Scientist: The target is an Rrf2 family transcriptional regulator from Actinomycetes.

Target sequence: MSGRASTHFSVAVHVLTYLAGRGGGRAVSSDELSESANVHPVYIRQVLAPLRDAQIVRARRGAHGGWELARHSADIHLDEIFDLTTSEEPMLATHGPSPECSVGREISGILSTLQADVASAVRARLRERTVEGLVSDALLAASNRARQQTDVHPAGVAATRLP

Starting binder sequence: NKESDAEKILKELRKQIANLERKIEYLERMLKEAKSKGDTARVTFLEIELLIAEFEIVFAQQVARVVKKFAKNN

Every structure and every outcome discussed here is computed, and no binding has been measured. The starting binder is the first template. The first candidate carries I52T/E56R, both on the binder's helix 2. What happens?

Colleague: The modelled interface deteriorates badly, so the template stays as it is. In the template, the binder's I52 lightly touches the target's M91, L92, V118 and V122, while the side chain of E56 hydrogen-bonds to the backbone of the target's A93. With both substitutions, the model no longer settles on a trustworthy pose, so no new contacts can be read. One likely factor is that T52 offers a more polar side chain to a mostly nonpolar patch, but the two changes can't be separated.

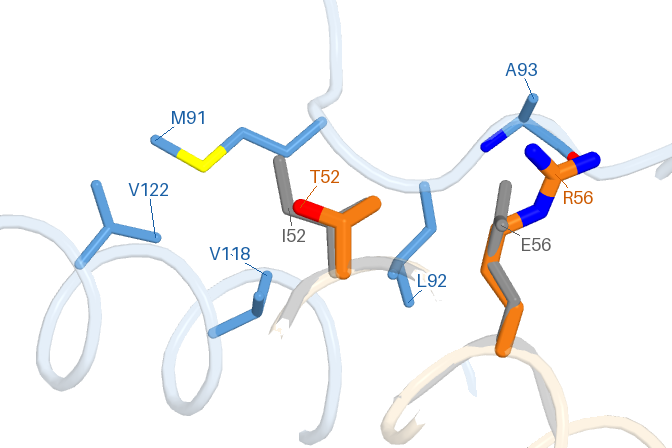
Close-up of I52T/E56R laid onto the earlier design's pose, with the old side chains gray, the new ones orange and the target's M91, L92, A93, V118 and V122 blue. These views use one predicted model apiece and draw its polar contacts as dashes; only those that persist from model to model count as bonds in the text.

Scientist: Next is F45Y/I48Y, which puts two tyrosines on helix 2. How does it fare?

Colleague: A large predicted loss, and the template is unchanged. The binder's F45 sits against the target's F9 and V13, and I48 against V122, R125 and L126. Once both are tyrosine, the pose can't be trusted. Tyrosine brings a polar hydroxyl to both sites and is also bulkier than isoleucine at 48, which may be what this nonpolar surface tolerates poorly. Which position matters more is unknown.

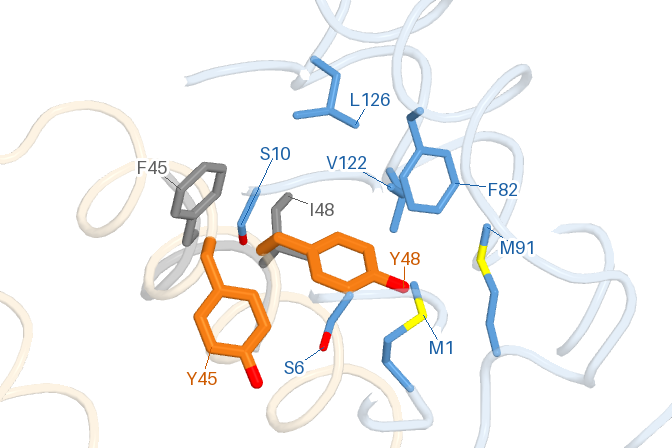
Close-up of F45Y/I48Y, with the target's M1, S6, S10, F82, M91, V122 and L126 drawn.

Scientist: Now A6Q/F59L, with one change on helix 1 and one on helix 2?

Colleague: Predicted binding is stronger, and both substitutions are carried forward. Position 6 has no steady contact with the target before or after. F59 lies against the target's T94, I107, I110, L111 and L114, whereas L59 keeps only L111 and L114. Elsewhere, the binder's I48 picks up the target's F82. Leucine keeps the site nonpolar with a smaller side chain, but the shorter list of contacts at 59 doesn't explain a gain.

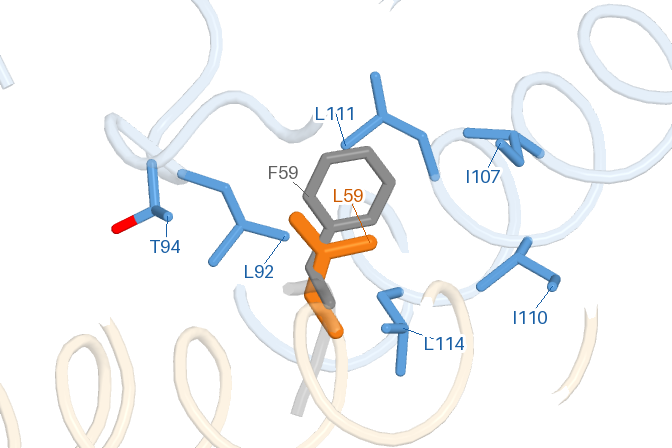
Close-up of F59L, with the target's L92, T94, I107, I110, L111 and L114 drawn.

Scientist: On that new template, what does the triple T40F/I48W/F55E do, all on helix 2?

Colleague: Predicted binding is far weaker, and the template holds. T40 rests on the target's L134, D137 and A138. I48 meets F9, F82, V122 and L126, and F55 meets D117, V118 and A121. With all three replaced, the modelled pose is lost. F55E puts a negative charge where a nonpolar ring had been, near the target's own acidic D117, which is a plausible source of trouble. The other two changes may contribute as much.

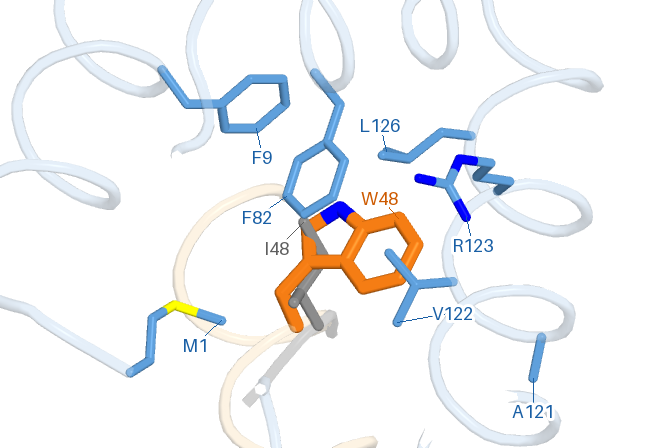
Close-up of I48W laid onto the earlier design's pose, with the target's M1, F9, F82, A121, V122, R123 and L126 drawn.

Scientist: And I9Y/E25A, both on helix 1?

Colleague: The modelled interface improves, so Y9 and A25 join the template. I9 leans on the target's P97, and Y9 leans on the neighboring G96 instead. Position 25 has no steady contact either way. On helix 2, T40 now hydrogen-bonds to the target's D137 and T44 to R129, while F45 regains F9. In exchange, the backbone bond from S36 to R145 goes, as do T40's contact with A138 and A41's with V13. The new polar bonds may account for part of the gain.

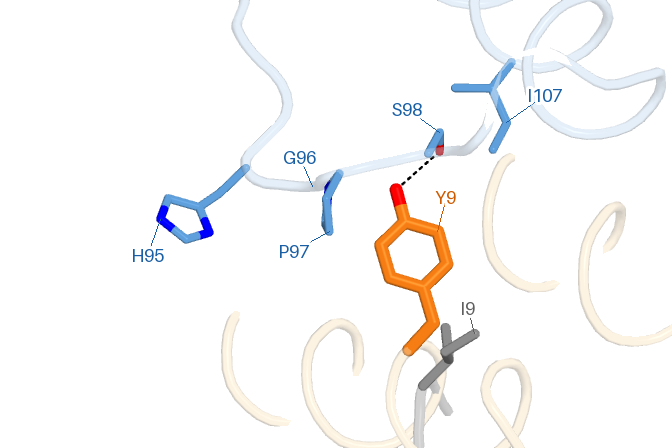
Close-up of I9Y, with the target's H95, G96, P97, S98 and I107 drawn.

Scientist: Then comes Y9L/Q16K/F70Q, which removes two aromatic side chains. What is the result?

Colleague: A large predicted loss, and nothing is kept. L9 has no steady contact where Y9 had met the target's G96. K16 does gain a contact with H95, where Q16 had only brushed A93. At the far end of helix 2, F70 covers the target's S102 and V103, but Q70 reaches only V103. The loss of two aromatic contacts fits the result, though the share of each is unknown.

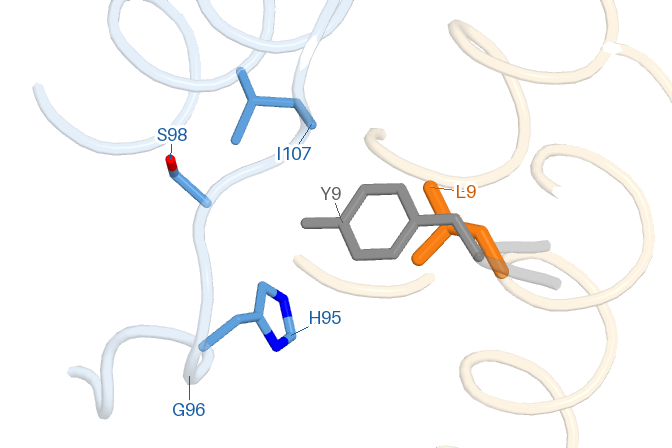
Close-up of Y9L, with the target's H95, G96, S98 and I107 drawn.

Scientist: What about E12W/V67I, one on each helix?

Colleague: The modelled interface deteriorates severely, and the template remains. Neither E12 nor V67 has a steady contact with the target, yet the pose becomes unreliable once both change. The contacts don't explain this. A change at a position that doesn't touch the target can still matter in the prediction.

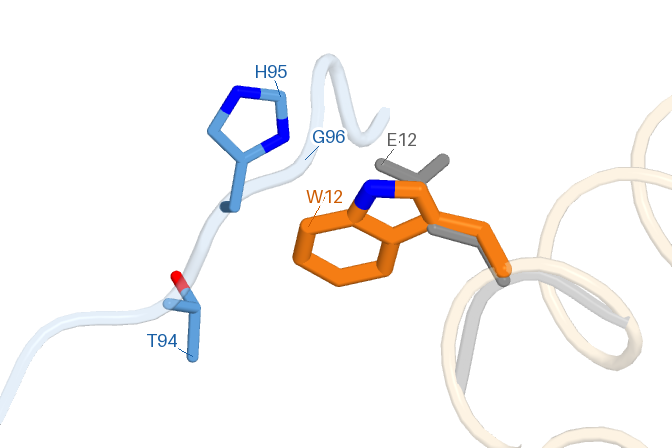
Close-up of E12W laid onto the earlier design's pose, with the target's T94, H95 and G96 drawn.

Scientist: Y9T/E49F returns to position 9 and adds an aromatic ring on helix 2. Does it help?

Colleague: No, predicted binding is far weaker, and Y9 and E49 stay. T9 only grazes the target's P97, in place of Y9's contact with G96. F49 does gain a contact with M1, where E49 had lightly touched M1 and S6. Threonine is smaller than tyrosine and has no ring, so it may cover this loop less well. The new contact at 49 doesn't rescue the candidate.

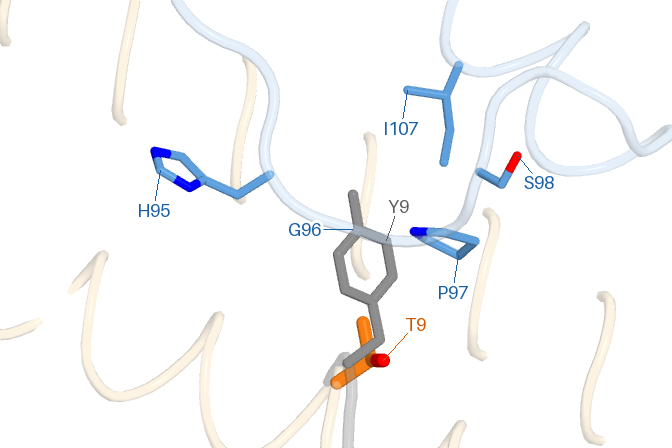
Close-up of Y9T, with the target's H95, G96, P97, S98 and I107 drawn.

Scientist: T40S/I48V trims two side chains on helix 2. Which way does that go?

Colleague: A predicted gain, and both substitutions are carried forward. S40 keeps the hydrogen bond and the contact with the target's D137 but gives up L134. V48 stays against V122 and L126 and gives up R125. The smaller side chains keep the central contacts, and valine may simply fit better at 48, where larger tyrosine and tryptophan appeared in losing candidates. The pair can't be split, though.

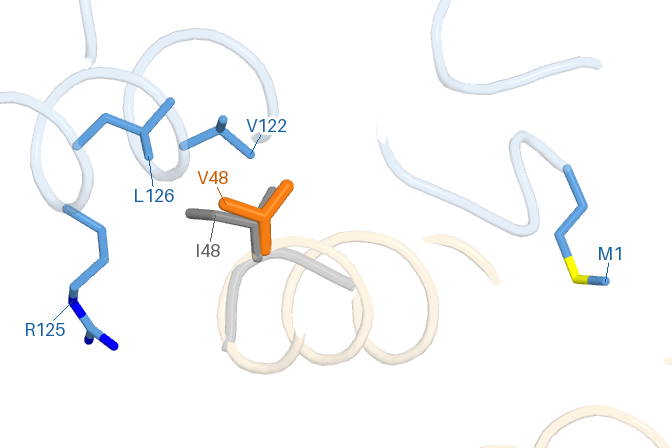
Close-up of I48V, with the target's M1, V122, R125 and L126 drawn.

Scientist: K2E/E49D changes one residue near the start of the chain and one on helix 2. Any effect?

Colleague: Predicted binding is essentially level, so the template keeps K2 and E49. Neither position has a steady contact with the target before or after. E49D also preserves the negative charge, so a flat result is unsurprising.

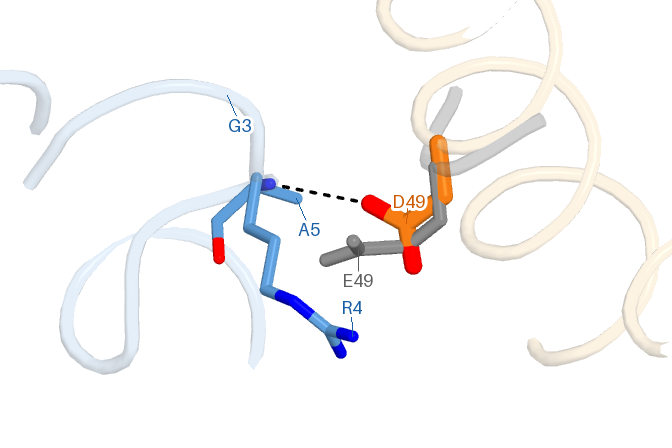
Close-up of E49D, with the target's G3, R4 and A5 drawn.

Scientist: Now K23S/V48W, which removes a charge on helix 1 and enlarges position 48?

Colleague: The modelled interface deteriorates sharply, and the template is kept. K23 had touched the target's M1, and S23 does not. W48 reaches F9, L78 and L126, but the whole pose shifts. I52 gains F82, and F55 gains V122 and R125. Meanwhile S40 loses D137 and T44 loses its hydrogen bond to R129. Tryptophan is probably too large for this site, although the change at K23 may also contribute.

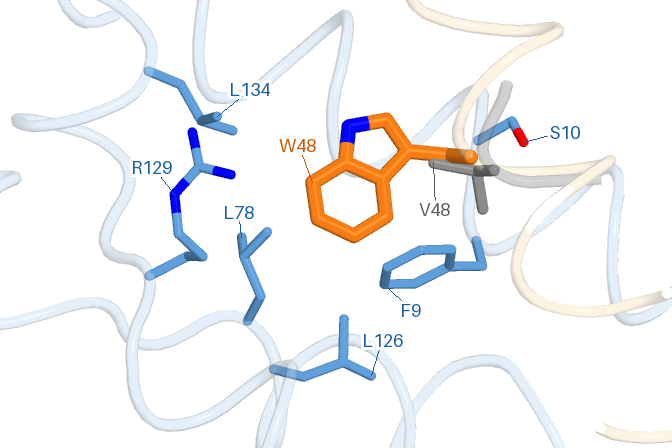
Close-up of V48W, with the old binder laid onto the new pose and the target's F9, S10, L78, L126, R129 and L134 drawn.

Scientist: K23V/Q62Y comes back to position 23 and puts a ring at 62. What do the predictions say?

Colleague: A large predicted loss, so neither is adopted. V23 again misses the target's M1. Y62 still rests on I110, as Q62 did. There are even gains: Q16 hydrogen-bonds to T94, and E56 reaches L92 and the backbone of A93. Against that, V58 loses L114. These contacts don't account for so large a drop.

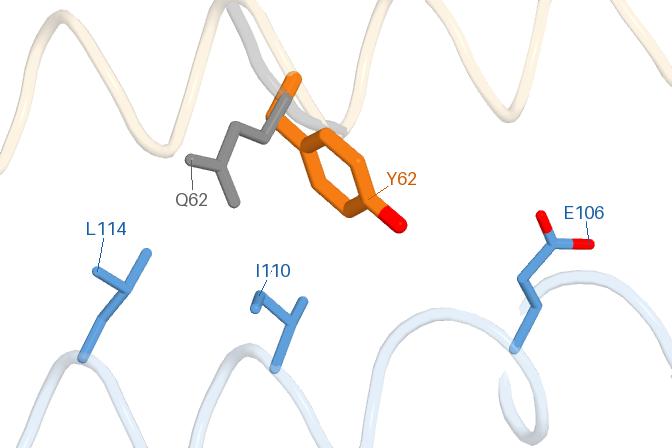
Close-up of Q62Y, with the target's E106, I110 and L114 drawn.

Scientist: How does L51K/E56Y do, both on helix 2?

Colleague: Predicted binding is much weaker, and the template stands. L51 lies against the target's A121 and V122, and E56 touches M1. With K51 and Y56, no dependable pose remains. A charged lysine is a poor match for those two nonpolar residues, which may be part of the cause. The effect of E56Y can't be told apart from it.

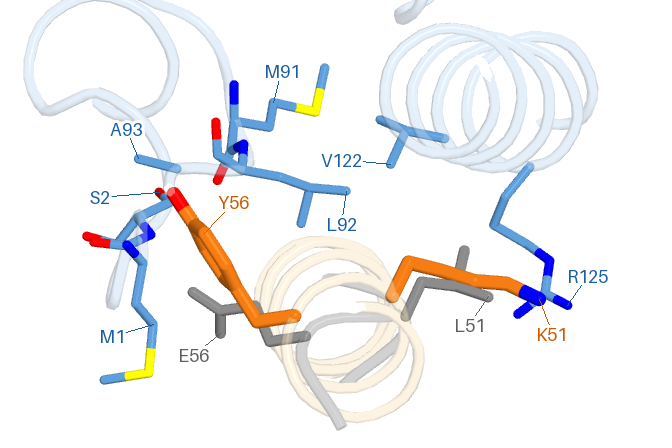
Close-up of L51K/E56Y laid onto the earlier design's pose, with the target's M1, S2, M91, L92, A93, V122 and R125 drawn.

Scientist: E12S/K37D/L51I touches both helices. What is its outcome?

Colleague: The modelled interface improves, and all three substitutions enter the template. I51 keeps the target's A121 and V122 and adds R125. K37 had lightly touched A141, and D37 touches A141 and R145 just as lightly. Position 12 has no steady contact either way. I51 keeps the site nonpolar, and D37 brings a negative charge near a positive one, so either could help. Nothing here isolates them.

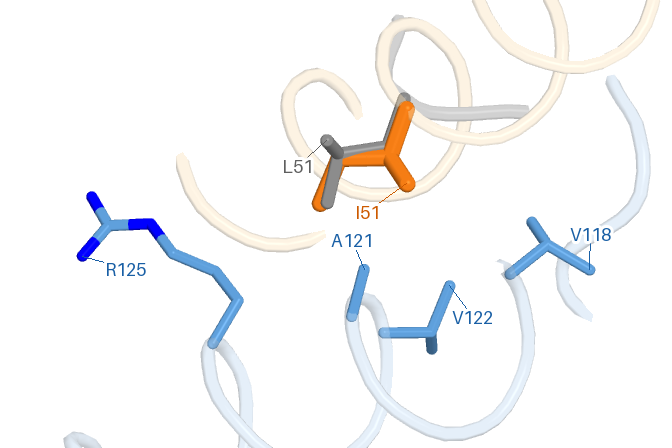
Close-up of L51I, with the target's V118, A121, V122 and R125 drawn.

Scientist: E47M/Q62M replaces two polar side chains on helix 2 with methionine. Better or worse?

Colleague: Far worse in the predictions, so E47 and Q62 remain. E47 forms salt bridges with the target's R125 and R129, and M47 merely grazes L126 and R129. M62 loses I110 and only skims L114. The pose shifts as well: S36 regains a backbone hydrogen bond to R145, but S40 loses D137 and T44 loses R129. Methionine has no charge to pair with the arginines, which is a likely contributor.

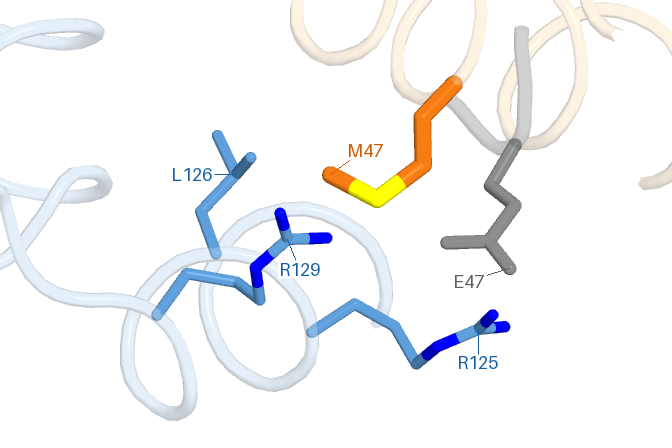
Close-up of E47M, with the target's R125, L126 and R129 drawn.

Scientist: What does G38L/T44W do, with one change in the loop between the helices and one early in helix 2?

Colleague: It brings a heavy predicted loss, and the template is untouched. L38 gains the target's A141, and W44 spreads over L78, R125, L126, R129 and L134. However, T44's hydrogen bond to R129 disappears, S40 loses D137, and F45 trades F9 for S6. Bulky tryptophan may disturb its neighbors. Its many new contacts don't bring a better prediction.

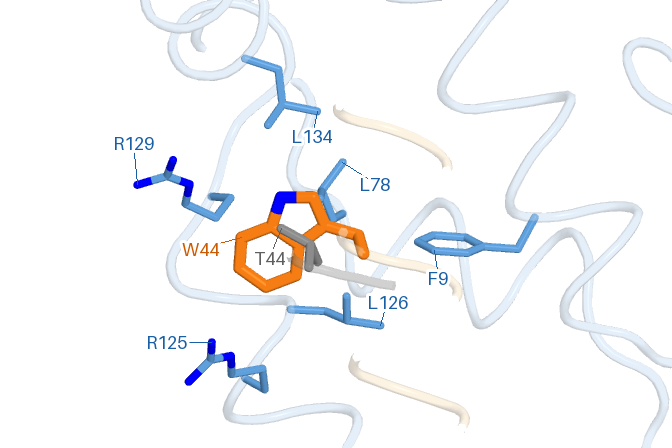
Close-up of T44W, with the target's F9, L78, R125, L126, R129 and L134 drawn.

Scientist: G38Y/V66N/V67M tries the loop again, along with two sites late in helix 2. How does it compare?

Colleague: A predicted loss, plain rather than drastic, and none of the three is kept. Y38 makes only light contact with the target's D137, A141 and N144. N66 stays on E106, and M67 gains V103. Y9 also gains H95, including a hydrogen bond to its backbone. What goes missing is the salt bridge between the binder's K69 and the target's E106, and losing that charge pair may outweigh the gains.

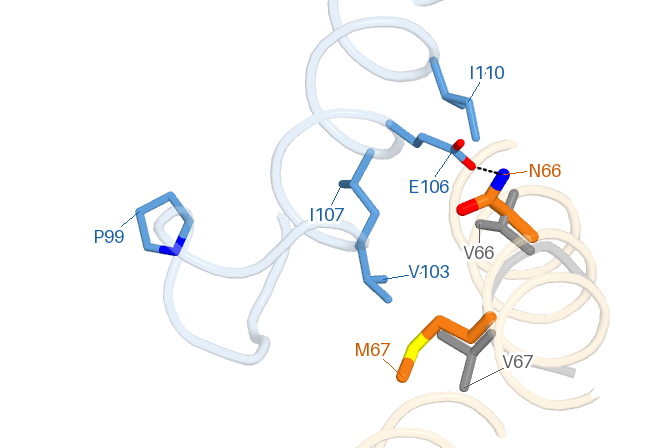
Close-up of V66N/V67M, with the target's P99, V103, E106, I107 and I110 drawn.

Scientist: And E49I/E56A, which removes two negative charges from helix 2?

Colleague: The modelled interface deteriorates greatly, and both glutamates stay. E49 has no steady contact with the target, and E56 only lightly touches M91 and L92. Even so, the pose can no longer be relied on. Contacts this slight don't explain the size of the drop.

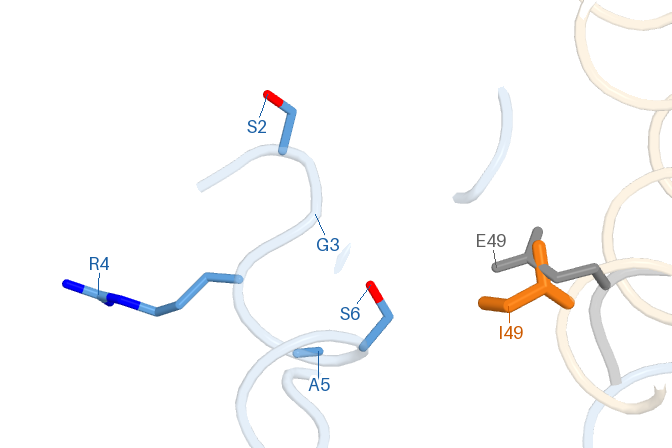
Close-up of E49I, with the target's S2, G3, R4, A5 and S6 drawn.

Scientist: E47I/K69Y replaces two charged residues on helix 2. What follows?

Colleague: Predicted binding is far weaker, and the template does not change. E47 loses its salt bridges with the target's R125 and R129, and K69 loses its own with E106. Neither I47 nor Y69 finds a steady contact. The pose shifts: Q6 gains V103, Y9 the backbone of H95, and T44 L134, while S40 loses D137 and T44 its bond to R129. Losing charge pairs at both sites is a reasonable explanation, without saying which matters more.

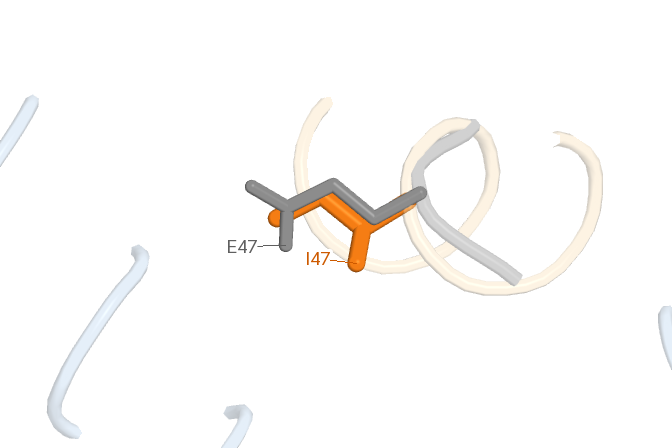
Close-up of E47I, with the old binder laid onto the new pose and no target residue close enough to be drawn.

Scientist: That was the last candidate. Which design stands, and how does it compare with the start?

Colleague: The template with A6Q, I9Y, E12S, E25A, K37D, T40S, I48V, L51I and F59L is the overall best. It shows a large predicted gain over the starting design, and its modelled pose is confident.

Final binder sequence: NKESDQEKYLKSLRKQIANLERKIAYLERMLKEAKSDGDSARVTFLEVELIIAEFEIVLAQQVARVVKKFAKNN

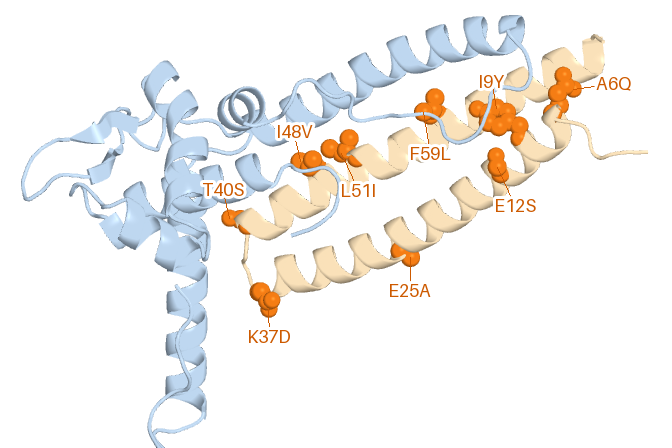
The whole final complex, with the target pale blue, the binder pale orange and the side chains that differ from the start shown as orange spheres.

Scientist: What, then, does this target want from a binder?

Colleague: The predictions favor a helix 2 with a nonpolar face and well-placed polar partners. No substitution was tried alone, so each lesson keeps some doubt.

The nonpolar core runs through the binder's F45, V48, I51, I52, F55, V58, L59 and V63. It faces target residues such as F9, V122, L126, A121, M91, L114, L111 and I107. Size matters as well as greasiness: at 48, valine appears in a gain, while tyrosine and tryptophan appear only in losses. At 51, isoleucine fares well and lysine poorly. Polar or charged replacements at 45, 52 and 55 all sit in losing candidates.

Around that core, the predictions favor E47 facing the target's R125 and R129, and K69 facing E106. Small hydroxyl side chains suit 40 and 44, where S40 bonds to D137 and T44 to R129. Bulky aromatics at either position come with large losses.

Near the ends of the interface, aromatic side chains look useful: Y9 by the target's G96 and P97, and F70 by S102 and V103. Leucine and threonine at 9 both accompany losses. Keeping Q62 and E56 also looks prudent, since every replacement tried there falls in a losing candidate, though the contacts don't fully say why.

What to avoid, then, is oversized rings at 40, 44 and 48, charge within the nonpolar core, and the loss of the charged partners at 47 and 69. Extra contacts alone are a poor guide, because several losing candidates gain them. Nor are positions without steady contact automatically free to change: E49D is neutral, but E49I and E12W both appear in large predicted losses.